User: The target is a DUF982 domain-containing protein from Rhizobium: MDWDATSAFTPVGLALRGQPAHRIVRTLGDAAYMLLKDWPSDDGEEYVTAVKACVDAISGEITPQQFWVAFLRAADEAGIAALTIVHR
The starting nanobody, numbered sequentially rather than by an antibody scheme: QVQLVESGGGLVQAGGSLRLSCAASGFISDYARLYWYRQAPGKEREWVAAISSKSGSTRYADSVKGRFTISRDNAKNTVYLQMNSLKPEDTAVYYCNVLNVIGEGLVGAYWGQGTQVTVSA

Predicted structure:
């Protein structure tokens, strides 16, 4: 089962350290992709919680909102600034 | 598509050991996370152990630390769970899970059918 764009939320731009461009997160799939492929570290407490939340949300054990909260905490832990994209 | 098949479950007395295997077929990305979960009757499914596909780093639930070891044989596309010092509360159906990167912005979760582990007092 893939996890793509079933939950609506406002797109978020992420400012990774050392990156000139923001990464745009439009779906929970985008967020999960960043956690797995592009995260600066894989050993933070909030990071581990967010990855577990991915599995739980896909499995229906938690809501997409609960995953989103865990994701943003992991971003904060990693020093990644999150900006709401309201017009782009 | 990823298909997962668990094996190695069975009946064992408390204090004993079992080794579970999870054979994967299909493509698993270097960025995947591989897990063992378990679910006892009447209880919620709980996370047990995790291994990162790329780094090989491992993590464990507090209830199994020091007793269980997750490992992976990349050449065989197989994940293992070595379970030692088994207790009756370890009785559950054990599930293998892969959180896989399928493409940009596309992540999928795949589950095996589970293997029963029963630990008698």
């Amino acid at each position: 089962m893939d996890w793509d764009a079933t939950s609506a939320f406002t797109p978020v731009g992420l400012a990774l350290r050392g990156q000139p461009a923001h990464r745009i997160v439009r779906t929970l799939g985008d967020a999960a992709y960043m956690l797995l492929k592009d995260w600066p570290s894989d050993d933070g407490e909030e990071y581990v919680t967010a990855v577990k939340a991915c599995v739980d949300a896909i499995s229906g054990e938690i809501t997409p909102q609960q995953f989103w909260v865990a994701f943003l905490r992991a971003a904060d832990e990693a020093g990644i600034a999150a900006l709401t994209i309201v017009h782009r | 598509q990823v298909q997962l098949v668990e094996s190695g479950g069975g009946l064992v007395q408390a204090g004993g050991s079992l080794r579970l295997s999870c054979a994967a077929s299909g493509f698993i990305s270097d960025y995947a996370r591989l897990y063992w979960y378990r679910q006892a009757p009447g209880k919620e499914r709980e996370w047990v152990a995790a291994i990162s596909s790329k780094s090989g780093s491992t993590r464990y639930a507090d209830s199994v630390k020091g007793r269980f070891t997750i490992s992976r044989d990349n050449a065989k596309n197989t994940v293992y769970l070595q379970m030692n010092s088994l207790k009756p509360e370890d009785t559950a159906v054990y599930y293998c899970n892969v959180l896989n990167v399928i493409g940009e912005g596309l992540v999928g979760a795949y589950w095996g059918q589970g293997t029963q582990v029963t630990v008698s007092a």

Model: Every structure and outcome here comes from computation, with nothing measured in an assay.

User: For the first trial, which way is binder Ala109 to Leu predicted to shift affinity?

Model: Upward, by a large margin. In CDR3, Ala109 touches target Ile58 and forms a backbone hydrogen bond with Met1. Leucine loses that bond but reaches both Val55 and Ile58, probably covering this hydrophobic helix surface better. Binder Tyr37 and Ser52 also gain hydrogen bonds to target Asp56 and Asp42, respectively. This becomes the baseline.

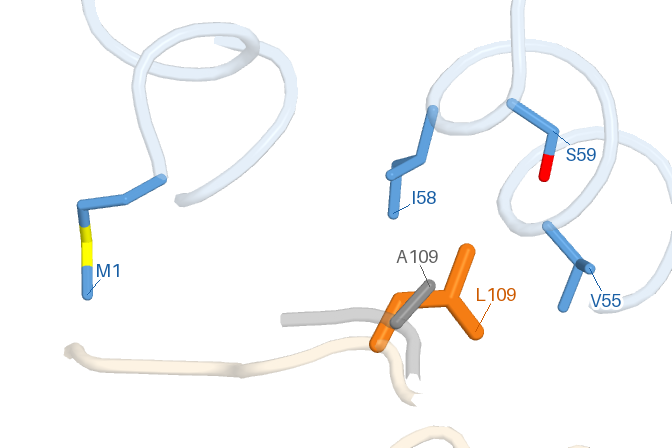
Ala109 to Leu near target Met1, Val55 and Ile58, with old side chains gray, new ones orange and target residues blue. These views use one predicted model apiece and draw its polar contacts as dashes; the text counts only contacts that most of the models share.

User: Leu106 to Ile with Val107 to Tyr would impair recognition. True?

Model: True, predicted recognition is severely impaired. In the baseline's CDR3, Leu106 grazes target Tyr33, while Val107 nestles against Ala32, Tyr33 and Leu36. The variant has no reliable placement, so crowding by tyrosine is only a guess.

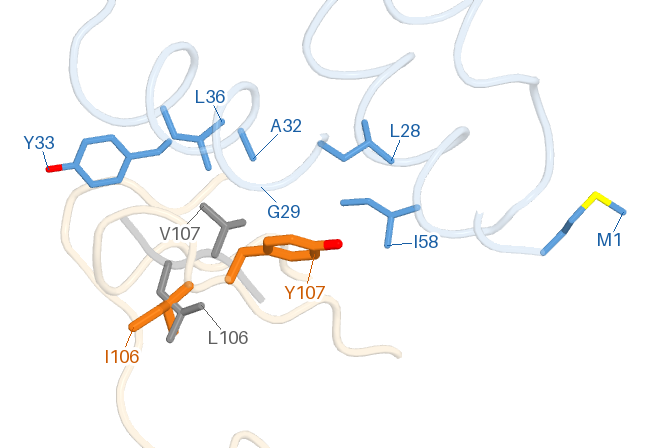
Leu106 to Ile and Val107 to Tyr near target Ala32, Tyr33 and Leu36.

User: Is Glu104 to Ile with Val107 to Phe likely to make the binder stickier?

Model: No, likely far less sticky. Isoleucine cannot keep Glu104's hydrogen bond to target Tyr33, and the binding geometry is again uncertain. Both this pair and the previous one put a ring at 107, suggesting limited room, though neither isolates it.

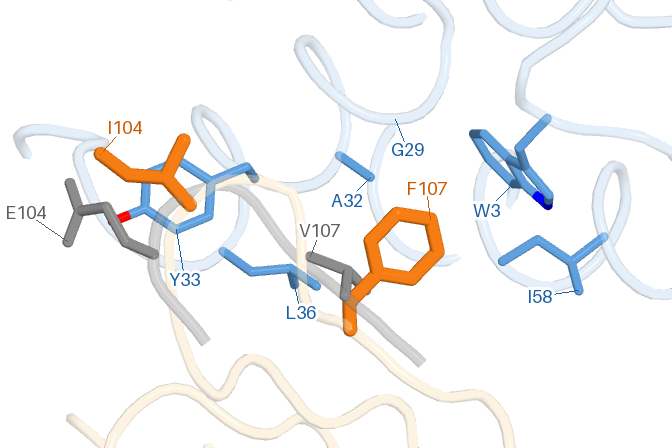
Glu104 to Ile and Val107 to Phe near target Ala32, Tyr33 and Leu36.

User: True or false: Val101 to Pro with Val107 to Ile strengthens binding.

Model: False; predicted binding gets much weaker. Both positions still meet target Tyr33 and Leu36, and 107 keeps Ala32, so their contacts don't explain it. Proline may constrain CDR3 awkwardly, and binder Tyr37 loses its bond to target Asp56.

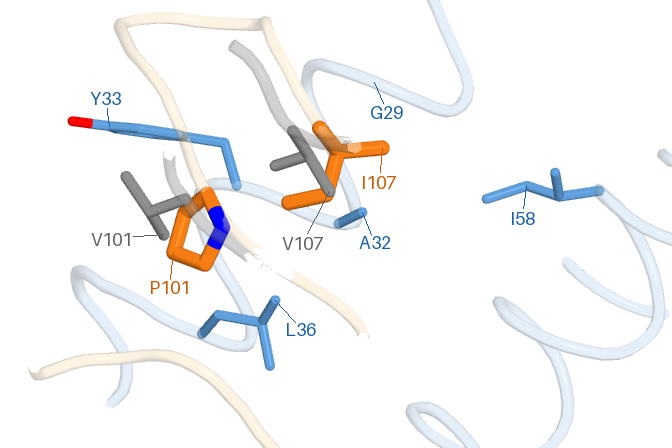
Val101 to Pro and Val107 to Ile near target Ala32, Tyr33 and Leu36.

User: How would a binder carrying Ser57 to Asn and Asn100 to Thr fare?

Model: Likely better than the baseline. In CDR2, Ser57 only brushes target Asp42, whereas asparagine hydrogen-bonds to it and rests against Asp43. Position 100 stays marginal to target Leu36. An amide plausibly suits this acidic loop, but the substitutions aren't separated. Both enter the baseline.

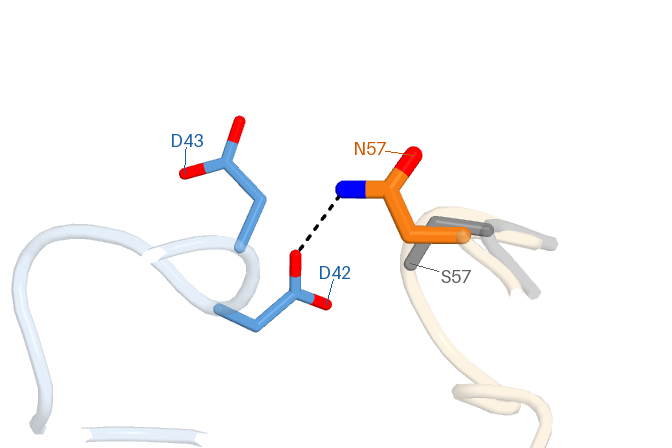
Ser57 to Asn near target Asp42 and Asp43.

User: What happens to binding with Arg59 to Asn?

Model: It is predicted to stay roughly unchanged. This CDR2 arginine forms a salt bridge with target Glu45, bonds to the Asp43 backbone and touches Val48. Asparagine keeps only Val48, so those polar links seem dispensable, perhaps because water competes for them. Arg59 stays.

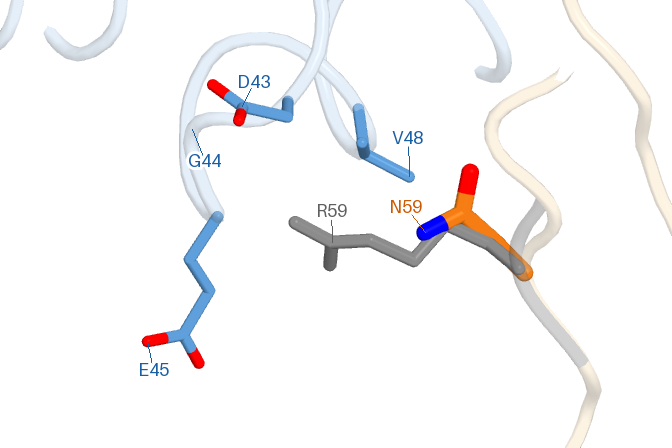
Arg59 to Asn near target Asp43, Glu45 and Val48.

User: Which way does Ala32 to Gly with Gly105 to Asp shift affinity?

Model: Downward; affinity likely drops sharply. Binder position 32, in CDR1, loses its faint contact with target Leu36. Gly105 skims target Tyr33, while aspartate pairs with Arg23 but also approaches the like-charged Asp30. Repulsion or altered loop flexibility could outweigh the new salt bridge.

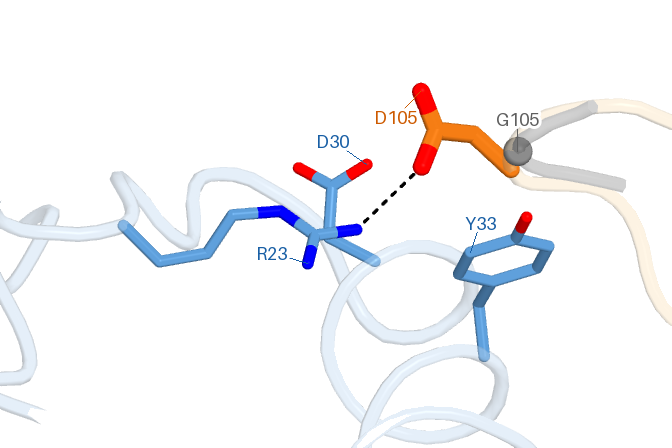
Gly105 to Asp near target Arg23, Asp30 and Tyr33.

User: Ile102 to Val would impair recognition. True?

Model: Not true; predicted recognition stays steady. Neither side chain makes lasting target contact from this CDR3 position, so trimming it plausibly costs nothing. The baseline keeps isoleucine.

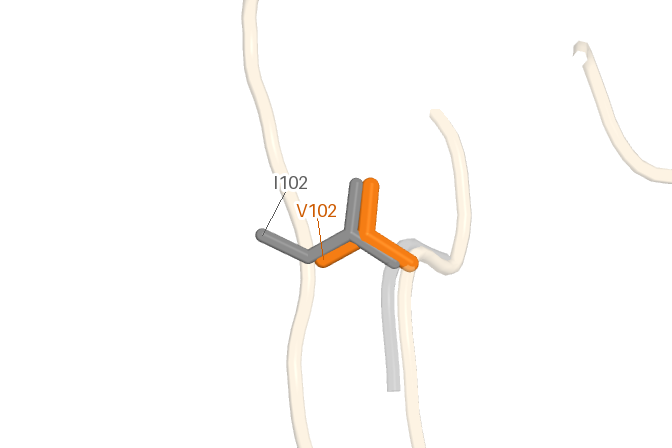
Ile102 to Val, with no target residue close enough to draw.

User: Is Asn57 to Arg with Val107 to Leu likely to make it stickier?

Model: No, likely unchanged. Arginine keeps target Asp43 but loses the Asp42 hydrogen bond, although its charge may suit that loop. Leucine keeps target Ala32 and trades Tyr33 and Leu36 for Trp3. The effects could be small or could cancel, and neither substitution is kept.

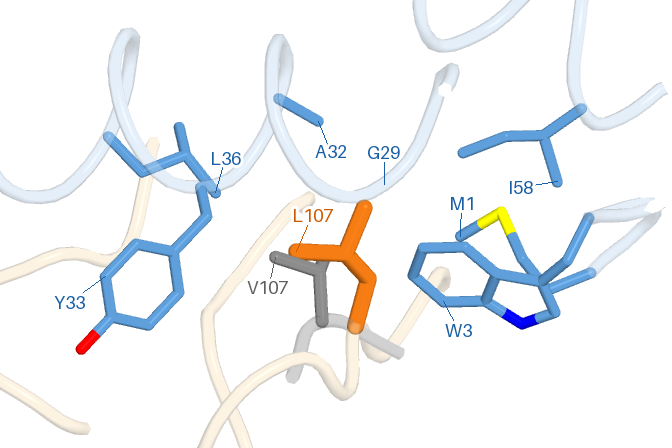
Val107 to Leu near target Trp3, Ala32, Tyr33 and Leu36.

User: True or false: Ala32 to Ile with Arg33 to Leu strengthens binding.

Model: False; predicted binding gets weaker. In CDR1, Ile32 finds no steady partner. Leu33 retains arginine's contacts with target Leu36, Tyr47 and Val51, but cannot bond to the Asp42 backbone. Binder Asn57 also loses its Asp42 bond. Either substitution could be responsible.

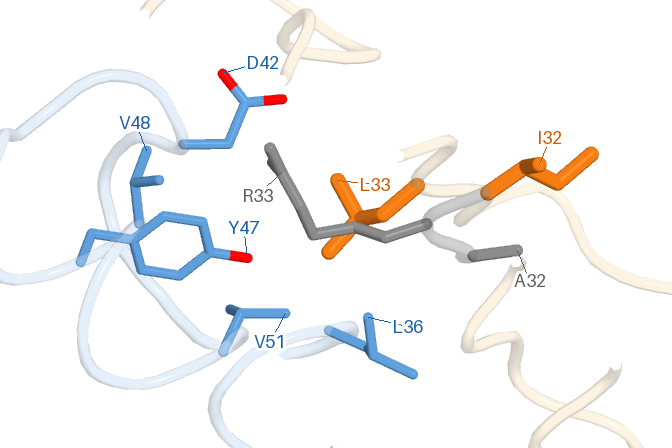
Ala32 to Ile and Arg33 to Leu near target Leu36, Asp42, Tyr47 and Val51.

User: How would the binder fare with Tyr35 to Trp?

Model: Likely on par with the baseline. The larger CDR1 ring leaves target Val55 for Val48 and Val51, apparently exchanging one hydrophobic contact surface for another. Tyrosine stays.

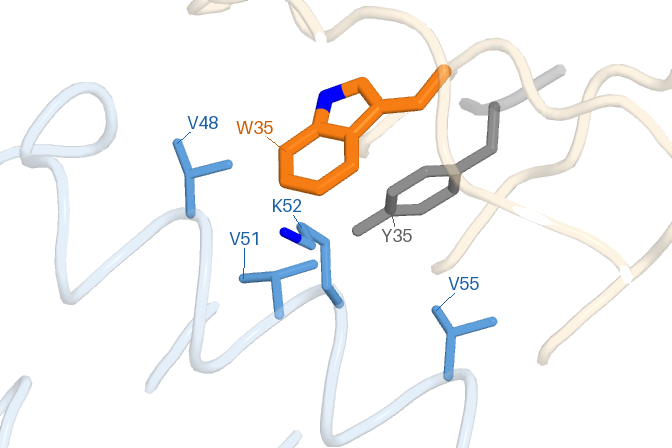
Tyr35 to Trp near target Val48, Val51 and Val55.

User: What happens with Val107 to Ile alone?

Model: Very little, by the prediction. Isoleucine keeps target Ala32 and Tyr33 but slips off Leu36, and isn't adopted. This tolerance points to Pro101 as the likelier problem in their earlier pairing, though the baseline has since changed.

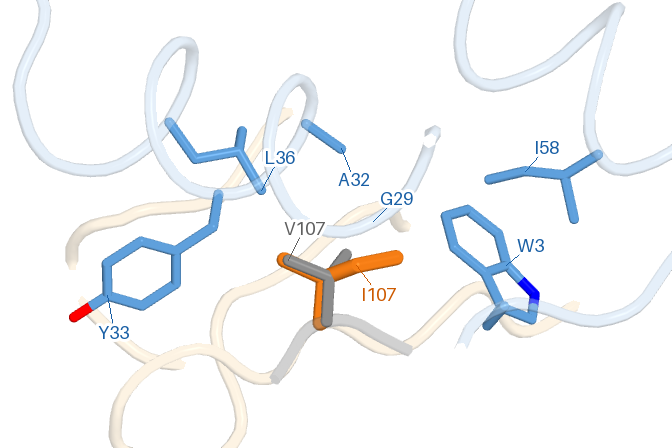
Val107 to Ile near target Ala32, Tyr33 and Leu36.

User: Which way does Ser55 to Asn shift affinity?

Model: Downward; affinity likely drops. Both CDR2 side chains hydrogen-bond to target Asp42, so the contacts leave this unexplained. The smaller serine may fit the loop more comfortably.

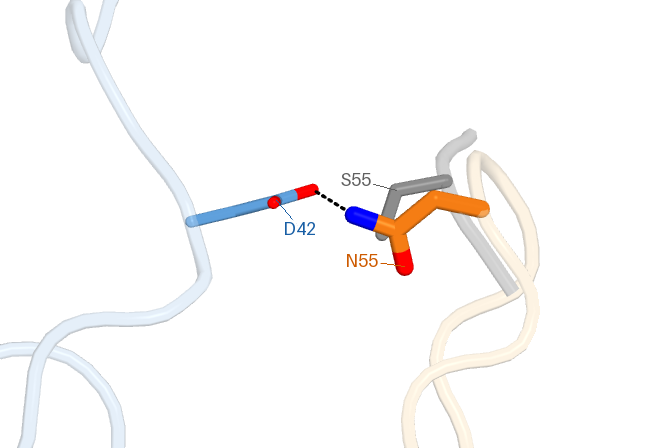
Ser55 to Asn near target Asp42.

User: Arg33 to Trp with Ile102 to Val would impair recognition. True?

Model: Not true; recognition is predicted to improve. Tryptophan gives up arginine's links to target Leu36 and the Asp42 backbone, but lies against Tyr47, Val48 and Val51 and hydrogen-bonds to Tyr47. A broad ring with a hydrogen-bond donor seems suited to this helix face. Val102 remains out of contact and was neutral alone, so tryptophan probably deserves the credit. Both join the baseline.

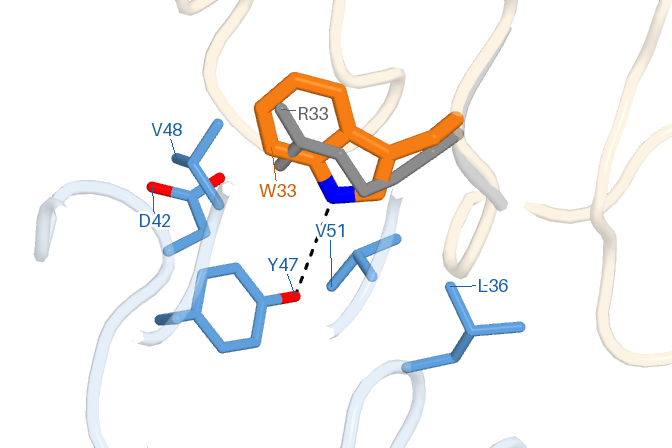
Arg33 to Trp near target Leu36, Asp42, Tyr47, Val48 and Val51.

User: Is Trp33 to Ile with Asn57 to Pro likely to make it stickier?

Model: No, likely much less sticky. Isoleucine touches target Leu36, Tyr47 and Val51 but loses Val48 and the Tyr47 hydrogen bond. Proline sits against target Asp42 and Asp43, unable to donate asparagine's bonds to Asp42. Both losses may contribute.

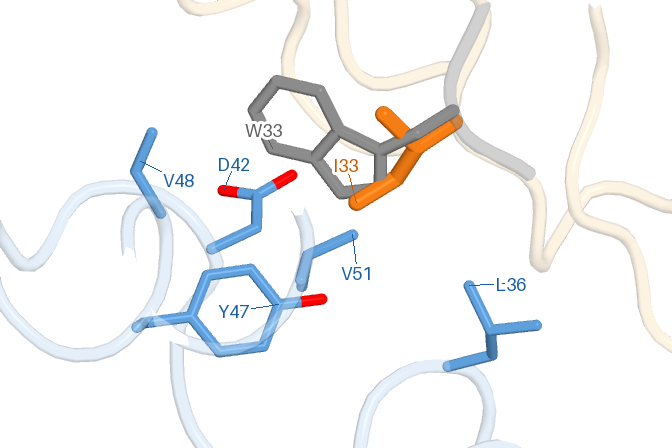
Trp33 to Ile near target Leu36, Tyr47, Val48 and Val51.

User: True or false: Ser55 to Gly with Arg59 to Glu strengthens binding.

Model: False; predicted binding weakens. Glycine loses the hydrogen bond to target Asp42, as does nearby binder Ser52. Glutamate keeps target Val48 but loses the Asp43 and Glu45 links. Since Asn59 was tolerated without those, the missing serine or added negative charge seems the likelier cause.

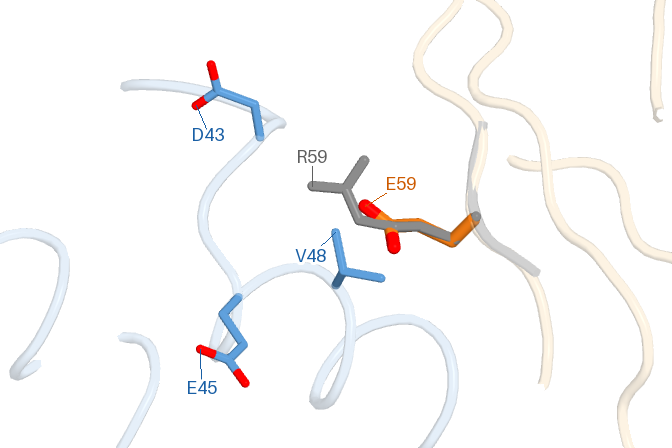
Arg59 to Glu near target Asp43, Glu45 and Val48.

User: How would the binder fare with Trp33 to Ile alone?

Model: Likely worse than the baseline. Isoleucine reaches target Leu36 and Val51 but loses Tyr47 and Val48, supporting the value of the ring. The drop is smaller than with Pro57 present, suggesting proline added its own penalty.

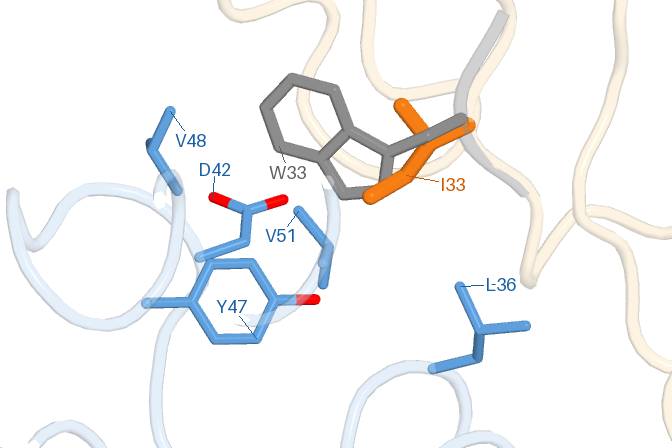
Trp33 to Ile near target Leu36, Tyr47, Val48 and Val51.

User: What happens with Tyr35 to Val?

Model: Predicted binding is roughly unchanged. Tyrosine touches target Lys52 and Val55, while valine has no steady partner. Binder Tyr37 loses its contacts too, but binder Arg45 gains a salt bridge to target Asp56, possibly compensating. Tyrosine stays.

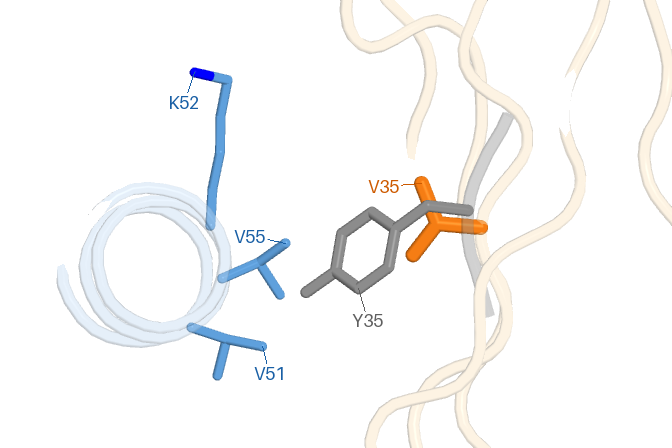
Tyr35 to Val near target Val51, Lys52 and Val55.

User: Which design is best overall?

Model: The one carrying Trp33, Asn57, Thr100, Val102 and Leu109, predicted to bind far better than the start, with a confidently modelled interface: QVQLVESGGGLVQAGGSLRLSCAASGFISDYAWLYWYRQAPGKEREWVAAISSKSGNTRYADSVKGRFTISRDNAKNTVYLQMNSLKPEDTAVYYCNVLTVVGEGLVGLYWGQGTQVTVSA

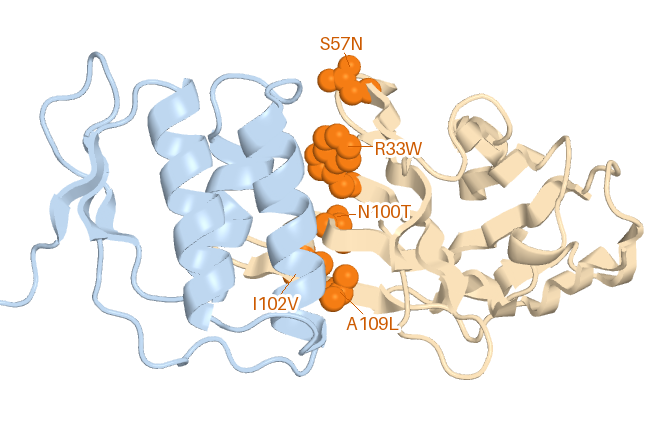
The final complex, with the target pale blue, the binder pale orange and side chains differing from the start as orange spheres.

User: What does this target want from a binder?

Model: The predictions favor hydrophobic coverage of its helices: leucine at binder 109 against target Val55 and Ile58, and tryptophan at 33 against Tyr47, Val48 and Val51. Compact aliphatic residues at binder 101 and 107 suit the patch around target Tyr33 and Leu36. The acidic loop at target Asp42 appears to prefer hydrogen-bond donors, supplied by binder Ser52, Ser55 and Asn57. Binder positions 35 and 102 look tolerant, and 59 accepts a neutral amide.

The predictions disfavor isoleucine in place of Trp33 and asparagine at 55. Rings at 107, proline at 57 or 101, and acids at 59 or 105 also look risky, though each appears only alongside another substitution.